# Side-chain replacements in a nanobody against a Halomonas protein

The target was a nuclear transport factor 2 family protein from Halomonas.

Target sequence: MVRDQRALIDQYVNAYNAFDIEGMLAPLHDDVEFSSVRRGERNAHVRGQTQFRHLAEHAKRLFSSRQLRVLRYDLDQTPASVDVRFCGVLEFDMPDGPRQGETVEFEGRSEFTFQEGLIRRIIDIS

Starting nanobody, numbered sequentially like the target: QVQLVETGGGLVQPGGSLRLSCTASGFDFNSLLFTWYRQAPGKQRELVAVILVLYGLTNYTDSVRGRFTISRDNTKNMVYLQMNSLKPEDTAVYYCNVDRNDSWGQGTQVTVSS

The two are predicted to dock like this:
């Protein structure tokens, strides 16, 4: 069970890093739910593989390279969670900040819920 | 493609407030990058505020930091710019953009004058 959960998370993360949208969808439940939360406010929410695909397509245009690295797995709890470090090369300018072609890095946390041996819910928290 | 409509501009006195709205339609379902730009007469368009939804990141040019707030309505494809403590140097046409779309709206004029 825990090994299966880790394998699903790793499959998702590896596909994300490869810009592989279909690889990201493969470990997801048909009725997957995704949310992005910043300081307690939900900034994005999609449900189902079709909406998730569209979100992922938009997201891959924001960086010319990206890497999400898992720092720690906490799989003995519900929901399961991972601490991550993101590193990406921007495709756009930030005001008075990193420009296109420059690297941004930050840490975050993702929570995962599983159903029928697939990822049912992902919450990205930062 | 993407159609952008900016509203909410107007004439205000220094110290006043305005809330700009941006409506986007077309290919921007679940857009992740929202920006506000402004252009004063005779100047280049400058980036004012950005929100990167995926990681909850916002940033502002220094001249507006602490006075302006970019936000998004998660249930609608709408973006806002709350502008407080307005100054004459904030006078400009304000434009929004989503996901670095190549098309621009007409913008909304903000004039800060006594």
């Amino acid at each position: 069970m825990v090994r299966d959960q880790r394998a699903l998370i790793d499959q998702y993360v590896n596909a994300y890093n490869a810009f592989d949208i279909e690889g990201m969808l493969a470990p997801l439940h048909d009725d997957v739910e995704f949310s992005s939360v910043r300081r307690g406010e939900r900034n994005a929410h999609v449900r189902g593989q079709t909406q998730f695909r569209h979100l992922a397509e938009h997201a891959k245009r924001l960086f010319s390279s990206r890497q999400l690295r898992v720092l720690r797995y906490d799989l003995d709890q519900t929901p399961a969670s991972v601490d991550v470090r993101f590193c990406g090369v921007l495709e756009f300018d930030m005001p008075d900040g990193p420009r296109q072609g420059e690297t941004v890095e930050f840490e975050g946390r993702s929570e995962f819920t599983f159903q029928e041996g697939l990822i049912r819910r992902i919450i990205d928290i930062s | 493609q993407v159609q952008l409509v900016e509203t909410g501009g107007g004439l205000v006195q220094p110290g006043g407030s305005l809330r700009l709205s941006c409506t986007a339609s077309g290919f921007d379902f679940n857009s992740l990058l929202f920006t506000w730009y402004r252009q004063a007469p005779g100047k280049q368009r400058e980036l004012v505020a950005v929100i990167l939804v995926l990681y909850g990141l916002t940033n502002y040019t220094d001249s507006v930091r602490g006075r302006f707030t970019i936000s998004r309505d998660n249930t609608k494809n709408m973006v806002y710019l709350q502008m407080n403590s307005l100054k004459p140097e904030d006078t400009a046409v304000y434009y929004c953009n989503v996901d670095r779309n190549d098309s621009w709206g007409q913008g909304t004029q903000v004039t800060v004058s006594s």

All structures and binding effects were computed, not measured.

## 1. L32T/V53T

Under L32T/V53T, predicted affinity rose sharply, and the variant became the incumbent. In CDR1, T32 still lay against the target's helical L55, H58 and A59 but let go of L62. In CDR2, T53 kept the backbone hydrogen bond to target S36 and contact with A44, losing N43. Nearby, binder L54 moved from target F34 to F63, and binder Y55 gave up its hydrogen bond to target Y16. The two small, polar threonines may have let the loops settle better, though neither was tested alone.

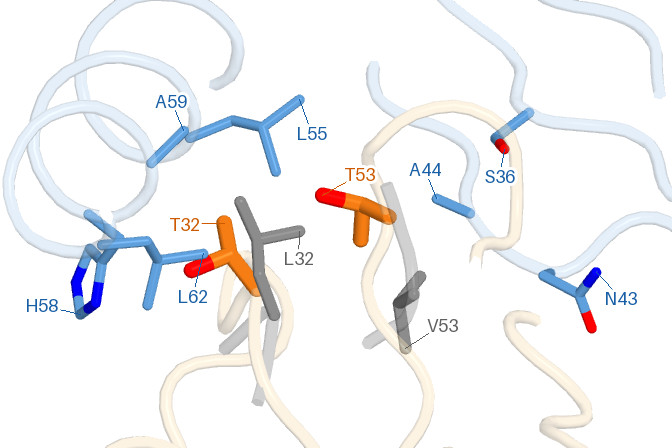
L32T/V53T near target S36, A44, L55 and H58, with old side chains gray, new ones orange and target residues blue. In every panel, a dashed line is a polar contact in that particular model; the discussion ignores those that don't recur across predictions.

## 2. V50T/L52F

With V50T/L52F, the binder likely ranked far below the incumbent, which stayed. The pose changed: binder position 50 traded target P95 for F92, while position 52 left F92 for H58 and A59, keeping L62. A bulkier ring and a new hydroxyl may have suited this hydrophobic patch poorly.

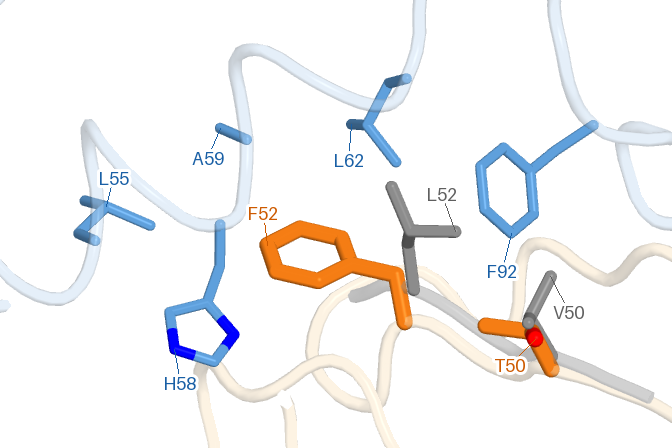
V50T/L52F near target H58, L62 and F92, with the old binder superimposed on the new pose.

## 3. L52Y/Y55V

Versus the incumbent, L52Y/Y55V was probably a much weaker binder, and it was dropped. No reliable complex emerged. In the incumbent, Y55 in CDR2 lay against target V84, F106, G108, R109 and D124, hydrogen-bonding to S110 and, through the backbone, S126. Valine could hardly span that strand surface, and tyrosine may have crowded L52's place beside target L62 and F92.

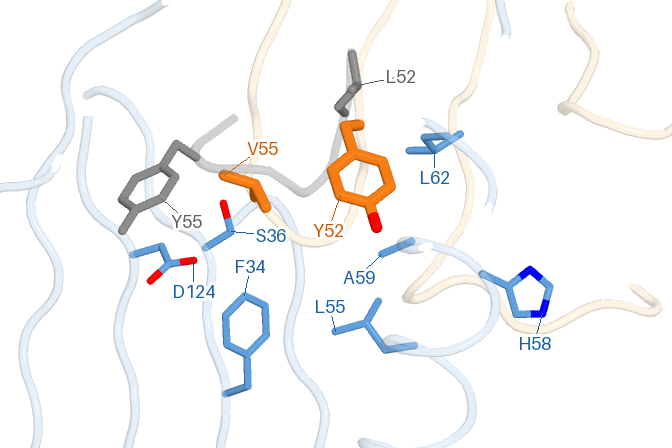
L52Y/Y55V on the earlier design's pose, near target S36, L62 and D124.

## 4. Y55Q/L57V

The prediction was that Y55Q/L57V greatly weakened binding, so the incumbent stood. The binder could not be placed with confidence. Glutamine can hydrogen-bond but lacks Y55's broad ring, and valine is shorter than the L57 that had reached target M94 and F106. Either loss could have mattered.

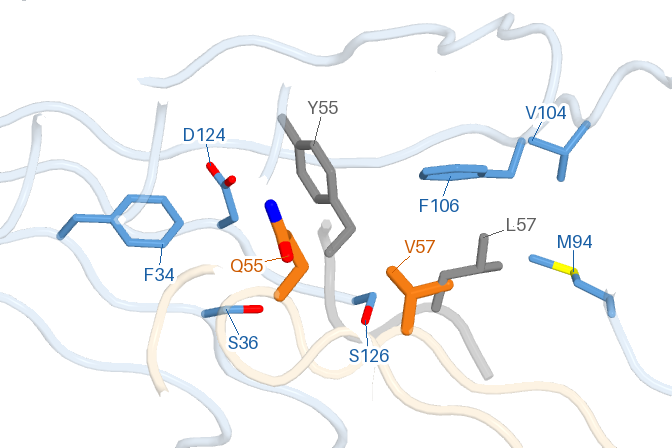
Y55Q/L57V on the earlier design's pose, near target M94, F106 and D124.

## 5. L54K/Y55F/R100K

Edited by L54K/Y55F/R100K, the binder was expected to bind less strongly and was not kept. Binder L54 had nestled among target F63, F86 and F106; lysine instead met Y16 and L68 and formed a salt bridge with D124. Binder F55 preserved tyrosine's contacts except the S110 hydrogen bond. In CDR3, K100 turned a glancing contact with target E91 into a salt bridge and a backbone hydrogen bond. The new charge pairs apparently did not repay what was lost, perhaps because burying charge is costly.

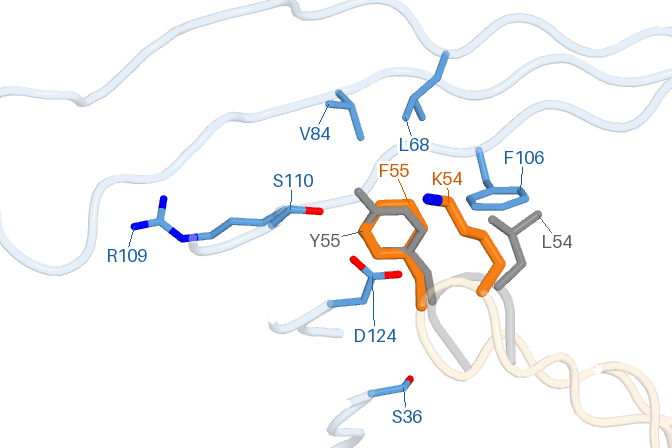
L54K/Y55F near target L68, F106, S110 and D124.

## 6. T32W/D99Y

Under T32W/D99Y, modelled affinity fell steeply, leaving the incumbent in place. Binder W32 exchanged target L55 for L62, and Y99 in CDR3 contacted target F92 instead of hydrogen-bonding to H58. Binder D28 also lost its bond to H58, and N30 its contacts with target H54 and L55. The large rings may have pried CDR1 from the helix.

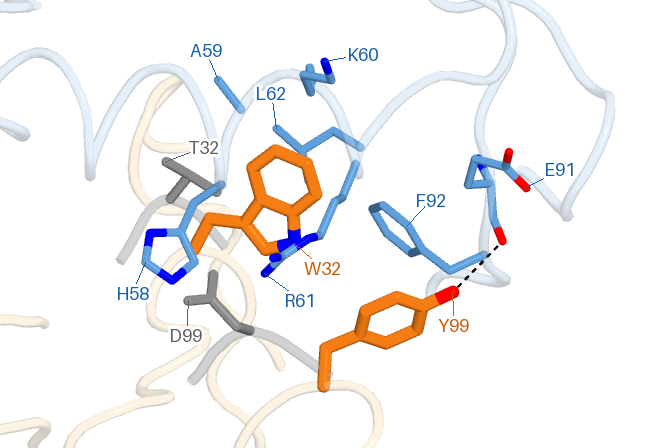
T32W/D99Y near target H58, L62 and F92.

## 7. V50I/Y55N/G56Y

With V50I/Y55N/G56Y, the binder likely fell well below the incumbent and was set aside. Its placement was uncertain. Isoleucine was a modest change beside target P95, but asparagine removed the Y55 ring. Tyrosine also added bulk where binder G56 had made a backbone hydrogen bond to target S36, possibly obstructing that close approach.

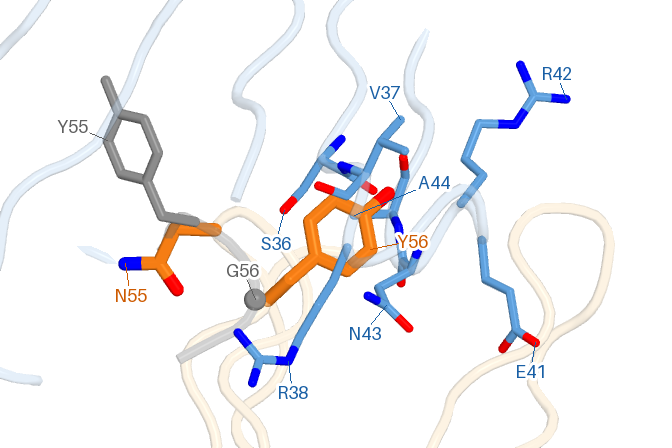
Y55N/G56Y on the earlier design's pose, near target S36, R38 and N43.

## 8. F29P/S31A/F34G

Versus the incumbent, F29P/S31A/F34G was probably the stronger binder, and it took over. These CDR1 positions hardly engaged the target. Proline lost F29's faint contacts with target H45 and Q51, A31 only grazed target L55, and position 34 had no lasting contact before or after. Binder T53 newly reached target L55. The contacts explained little; loop shape may have contributed.

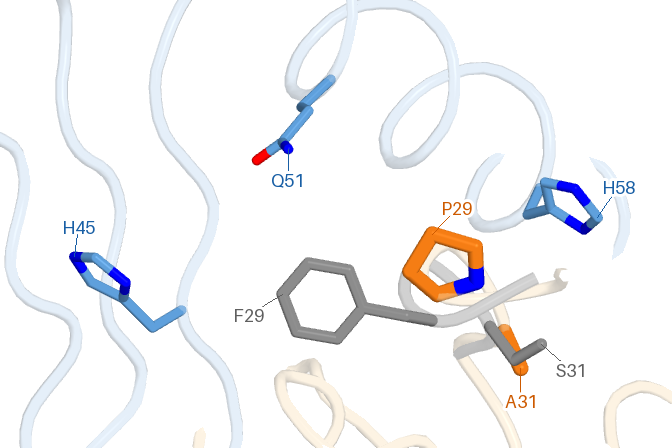
F29P/S31A near target H45, Q51 and H58.

## 9. L52Y/G56S/L57V

The expectation was that L52Y/G56S/L57V weakened binding severely, and the incumbent remained. No dependable pose was found. The replacements enlarged the binder residue beside target L62 and F92, added a side chain near S36, and shortened the one against M94 and F106. L52Y and L57V had each appeared in an earlier unplaced variant, but never alone.

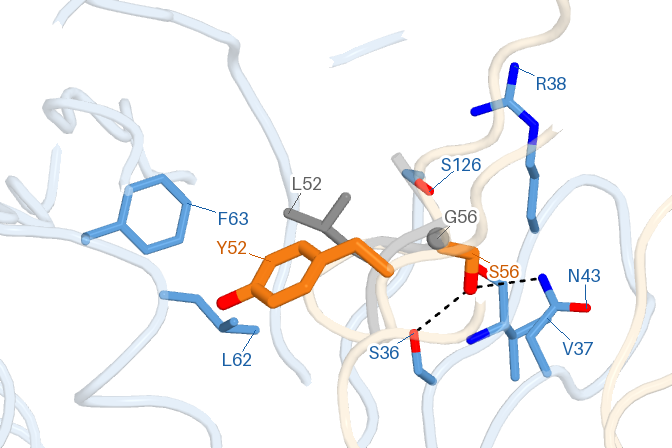
L52Y/G56S near target S36, L62 and F63.

## 10. F27Q/N30Y

Given F27Q/N30Y, the binder was predicted to bind more strongly and became the incumbent. In CDR1, N30 had touched target H54 and L55, whereas Y30 spread across V46, Q51, H54 and H58. Binder Q27 merely brushed target H58, where phenylalanine had made no consistent contact. Tyrosine's wider coverage of the helix was a plausible cause, although Q27 may have helped.

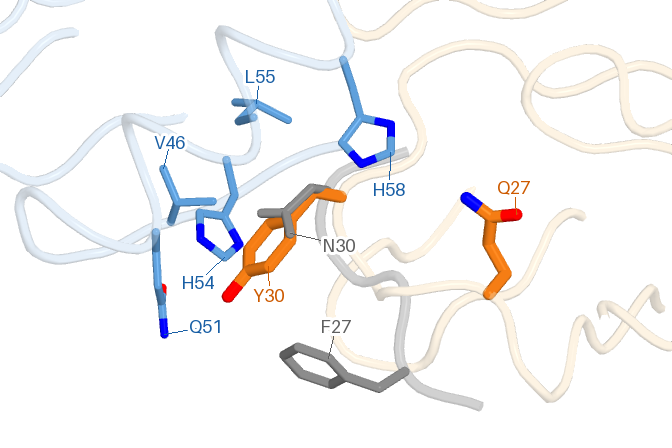
F27Q/N30Y near target V46, Q51, H54 and H58.

## 11. V50Y/R100Y

Under V50Y/R100Y, computed affinity dropped markedly, and the incumbent was retained. Binder position 50 left target M94 and P95 for L90, F92 and E102. Binder Y100 kept a hydrogen bond to target E91's backbone, swapped the one to R61 for L62, and leaned on F92. Framework L47 lost target D93 and P95, suggesting that the added bulk disturbed the fit along that loop.

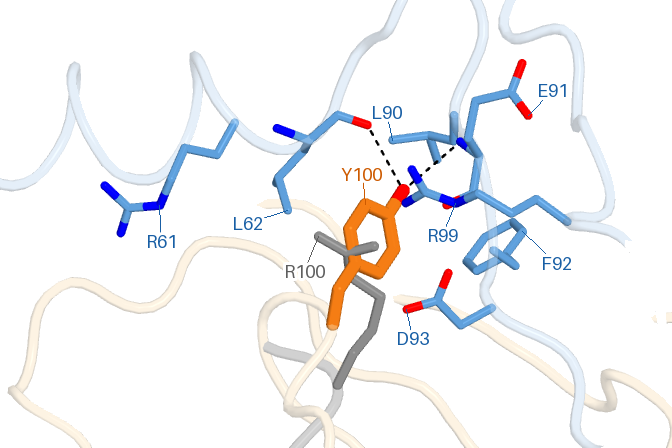
R100Y near target R61, L62, E91 and F92.

## 12. D28P/V50A/T53S

With D28P/V50A/T53S, the binder likely ranked far beneath the incumbent and was discarded. In CDR1, proline lost D28's hydrogen bond to target H58 and touched H54 instead; binder Y30 and T32 also lost H58. Binder A50 still met target M94 and P95. Binder S53 left target S36, A44 and L55 for N43, while L54 and Y55 regained contacts from the starting design. Both loops seemed to have slipped.

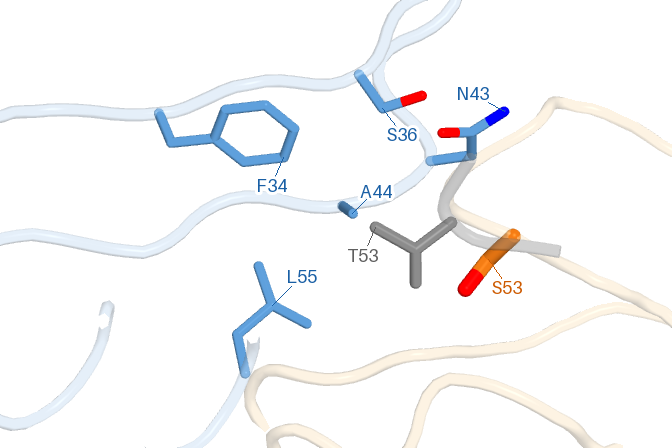
T53S near target S36, N43, A44 and L55.

## 13. A31S/T53S/R100S

Versus the incumbent, A31S/T53S/R100S was probably far weaker, so nothing was carried forward. The pose shifted. Binder position 31 still only skimmed target H58, but S53 retained just faint contact with target S36 and N43, and S100 lost arginine's hydrogen bonds to the target backbone at R61 and E91. Both T53S variants lost that position's S36 bond, hinting that threonine's methyl group helped seat CDR2.

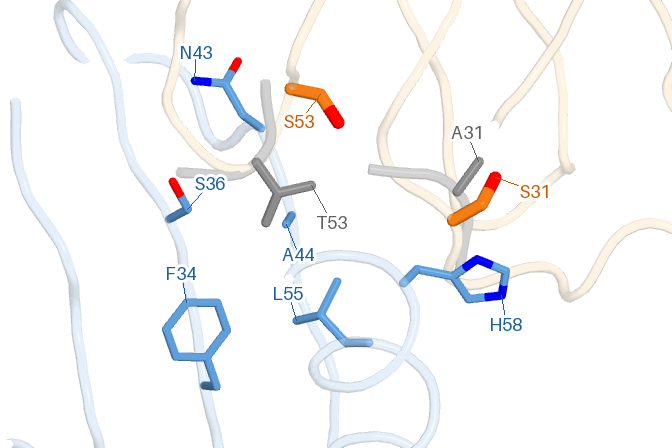
A31S/T53S near target S36, A44 and H58.

## 14. I51F/Y55F/G56L

The forecast was that I51F/Y55F/G56L greatly weakened binding, and the incumbent held. No trustworthy complex resulted. Binder I51 had scarcely reached target N43. Since Y55F had been compatible with a defined pose in step 5, suspicion fell more on the added bulk at binder position 51 or at 56, beside target S36.

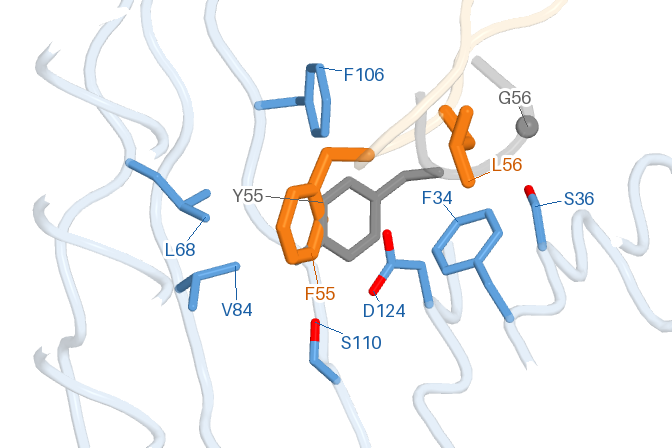
Y55F/G56L near target S36, F106 and S110.

## 15. Y30A/L52H/G56H

Carrying Y30A/L52H/G56H, the binder was expected to bind much less strongly and was not adopted. In a shifted pose, binder A30 reached only target H54 and L55, and the more polar H52 kept target L62 but lost F92. Binder H56 met target R38 and hydrogen-bonded to N43 instead of S36. That new bond apparently could not offset the losses, which included the bonds from binder D28 and T32 to target H58.

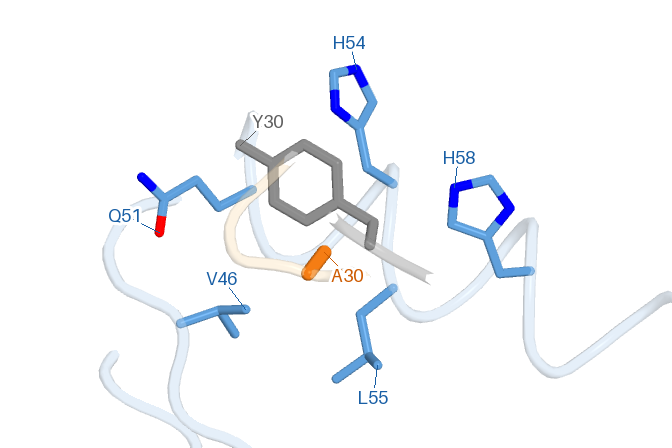
Y30A near target V46, Q51, H54 and H58.

## 16. Q27F/L33P

Under Q27F/L33P, predicted affinity declined, and the incumbent stayed. Binder F27 lost glutamine's slight contact with target H58. In CDR1, P33 kept leucine's partners, target L62 and F92, but neighboring T32 gained L62 while losing L55, A59 and its hydrogen bond to H58's backbone. Proline may have bent the loop, though step 10 also left room for a contribution from position 27.

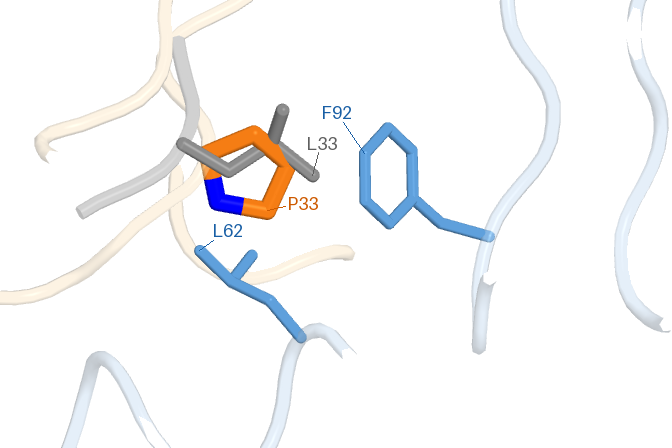
L33P near target L62 and F92.

## What the predictions favor

The best design came from step 10 and carried F27Q/F29P/N30Y/S31A/L32T/F34G/V53T. It had a confidently modelled interface and was predicted to bind far better than the start.

Final sequence: QVQLVETGGGLVQPGGSLRLSCTASGQDPYATLGTWYRQAPGKQRELVAVILTLYGLTNYTDSVRGRFTISRDNTKNMVYLQMNSLKPEDTAVYYCNVDRNDSWGQGTQVTVSS

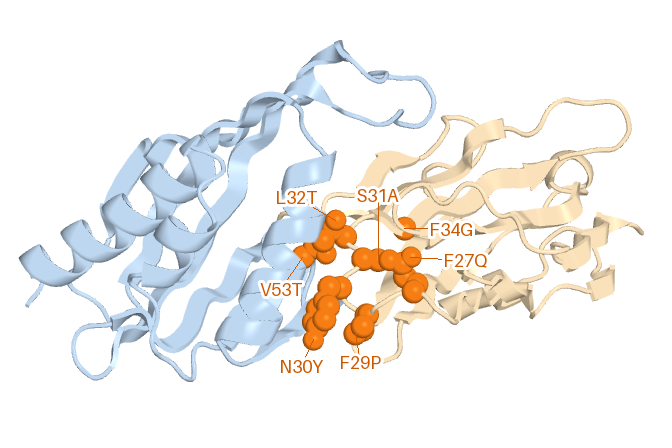
The final complex, with the target pale blue, the binder pale orange and side chains differing from the start as orange spheres.

Because replacements always came in groups, single-position preferences remained inferences. Along the target helix around H58, the predictions favored a broad aromatic at binder position 30, a small threonine at 32, and aspartates at 28 and 99 as hydrogen-bond partners. Binder R100 suited the target backbone at R61 and E91.

Against the target's strands, they favored T53 and G56 for backbone bonds to S36, a hydrophobic L54 among the target's phenylalanines, and Y55 with both ring and hydroxyl. Around target L62, F92, M94 and P95, they favored moderate aliphatic side chains: binder L33, L47, V50, L52 and L57.

The changes to avoid, by these predictions, were large rings at binder positions 32, 50 and 52, any side chain at 56, charge at 54, serine at 53, loss of the ring at 55, and proline at 28 or 33.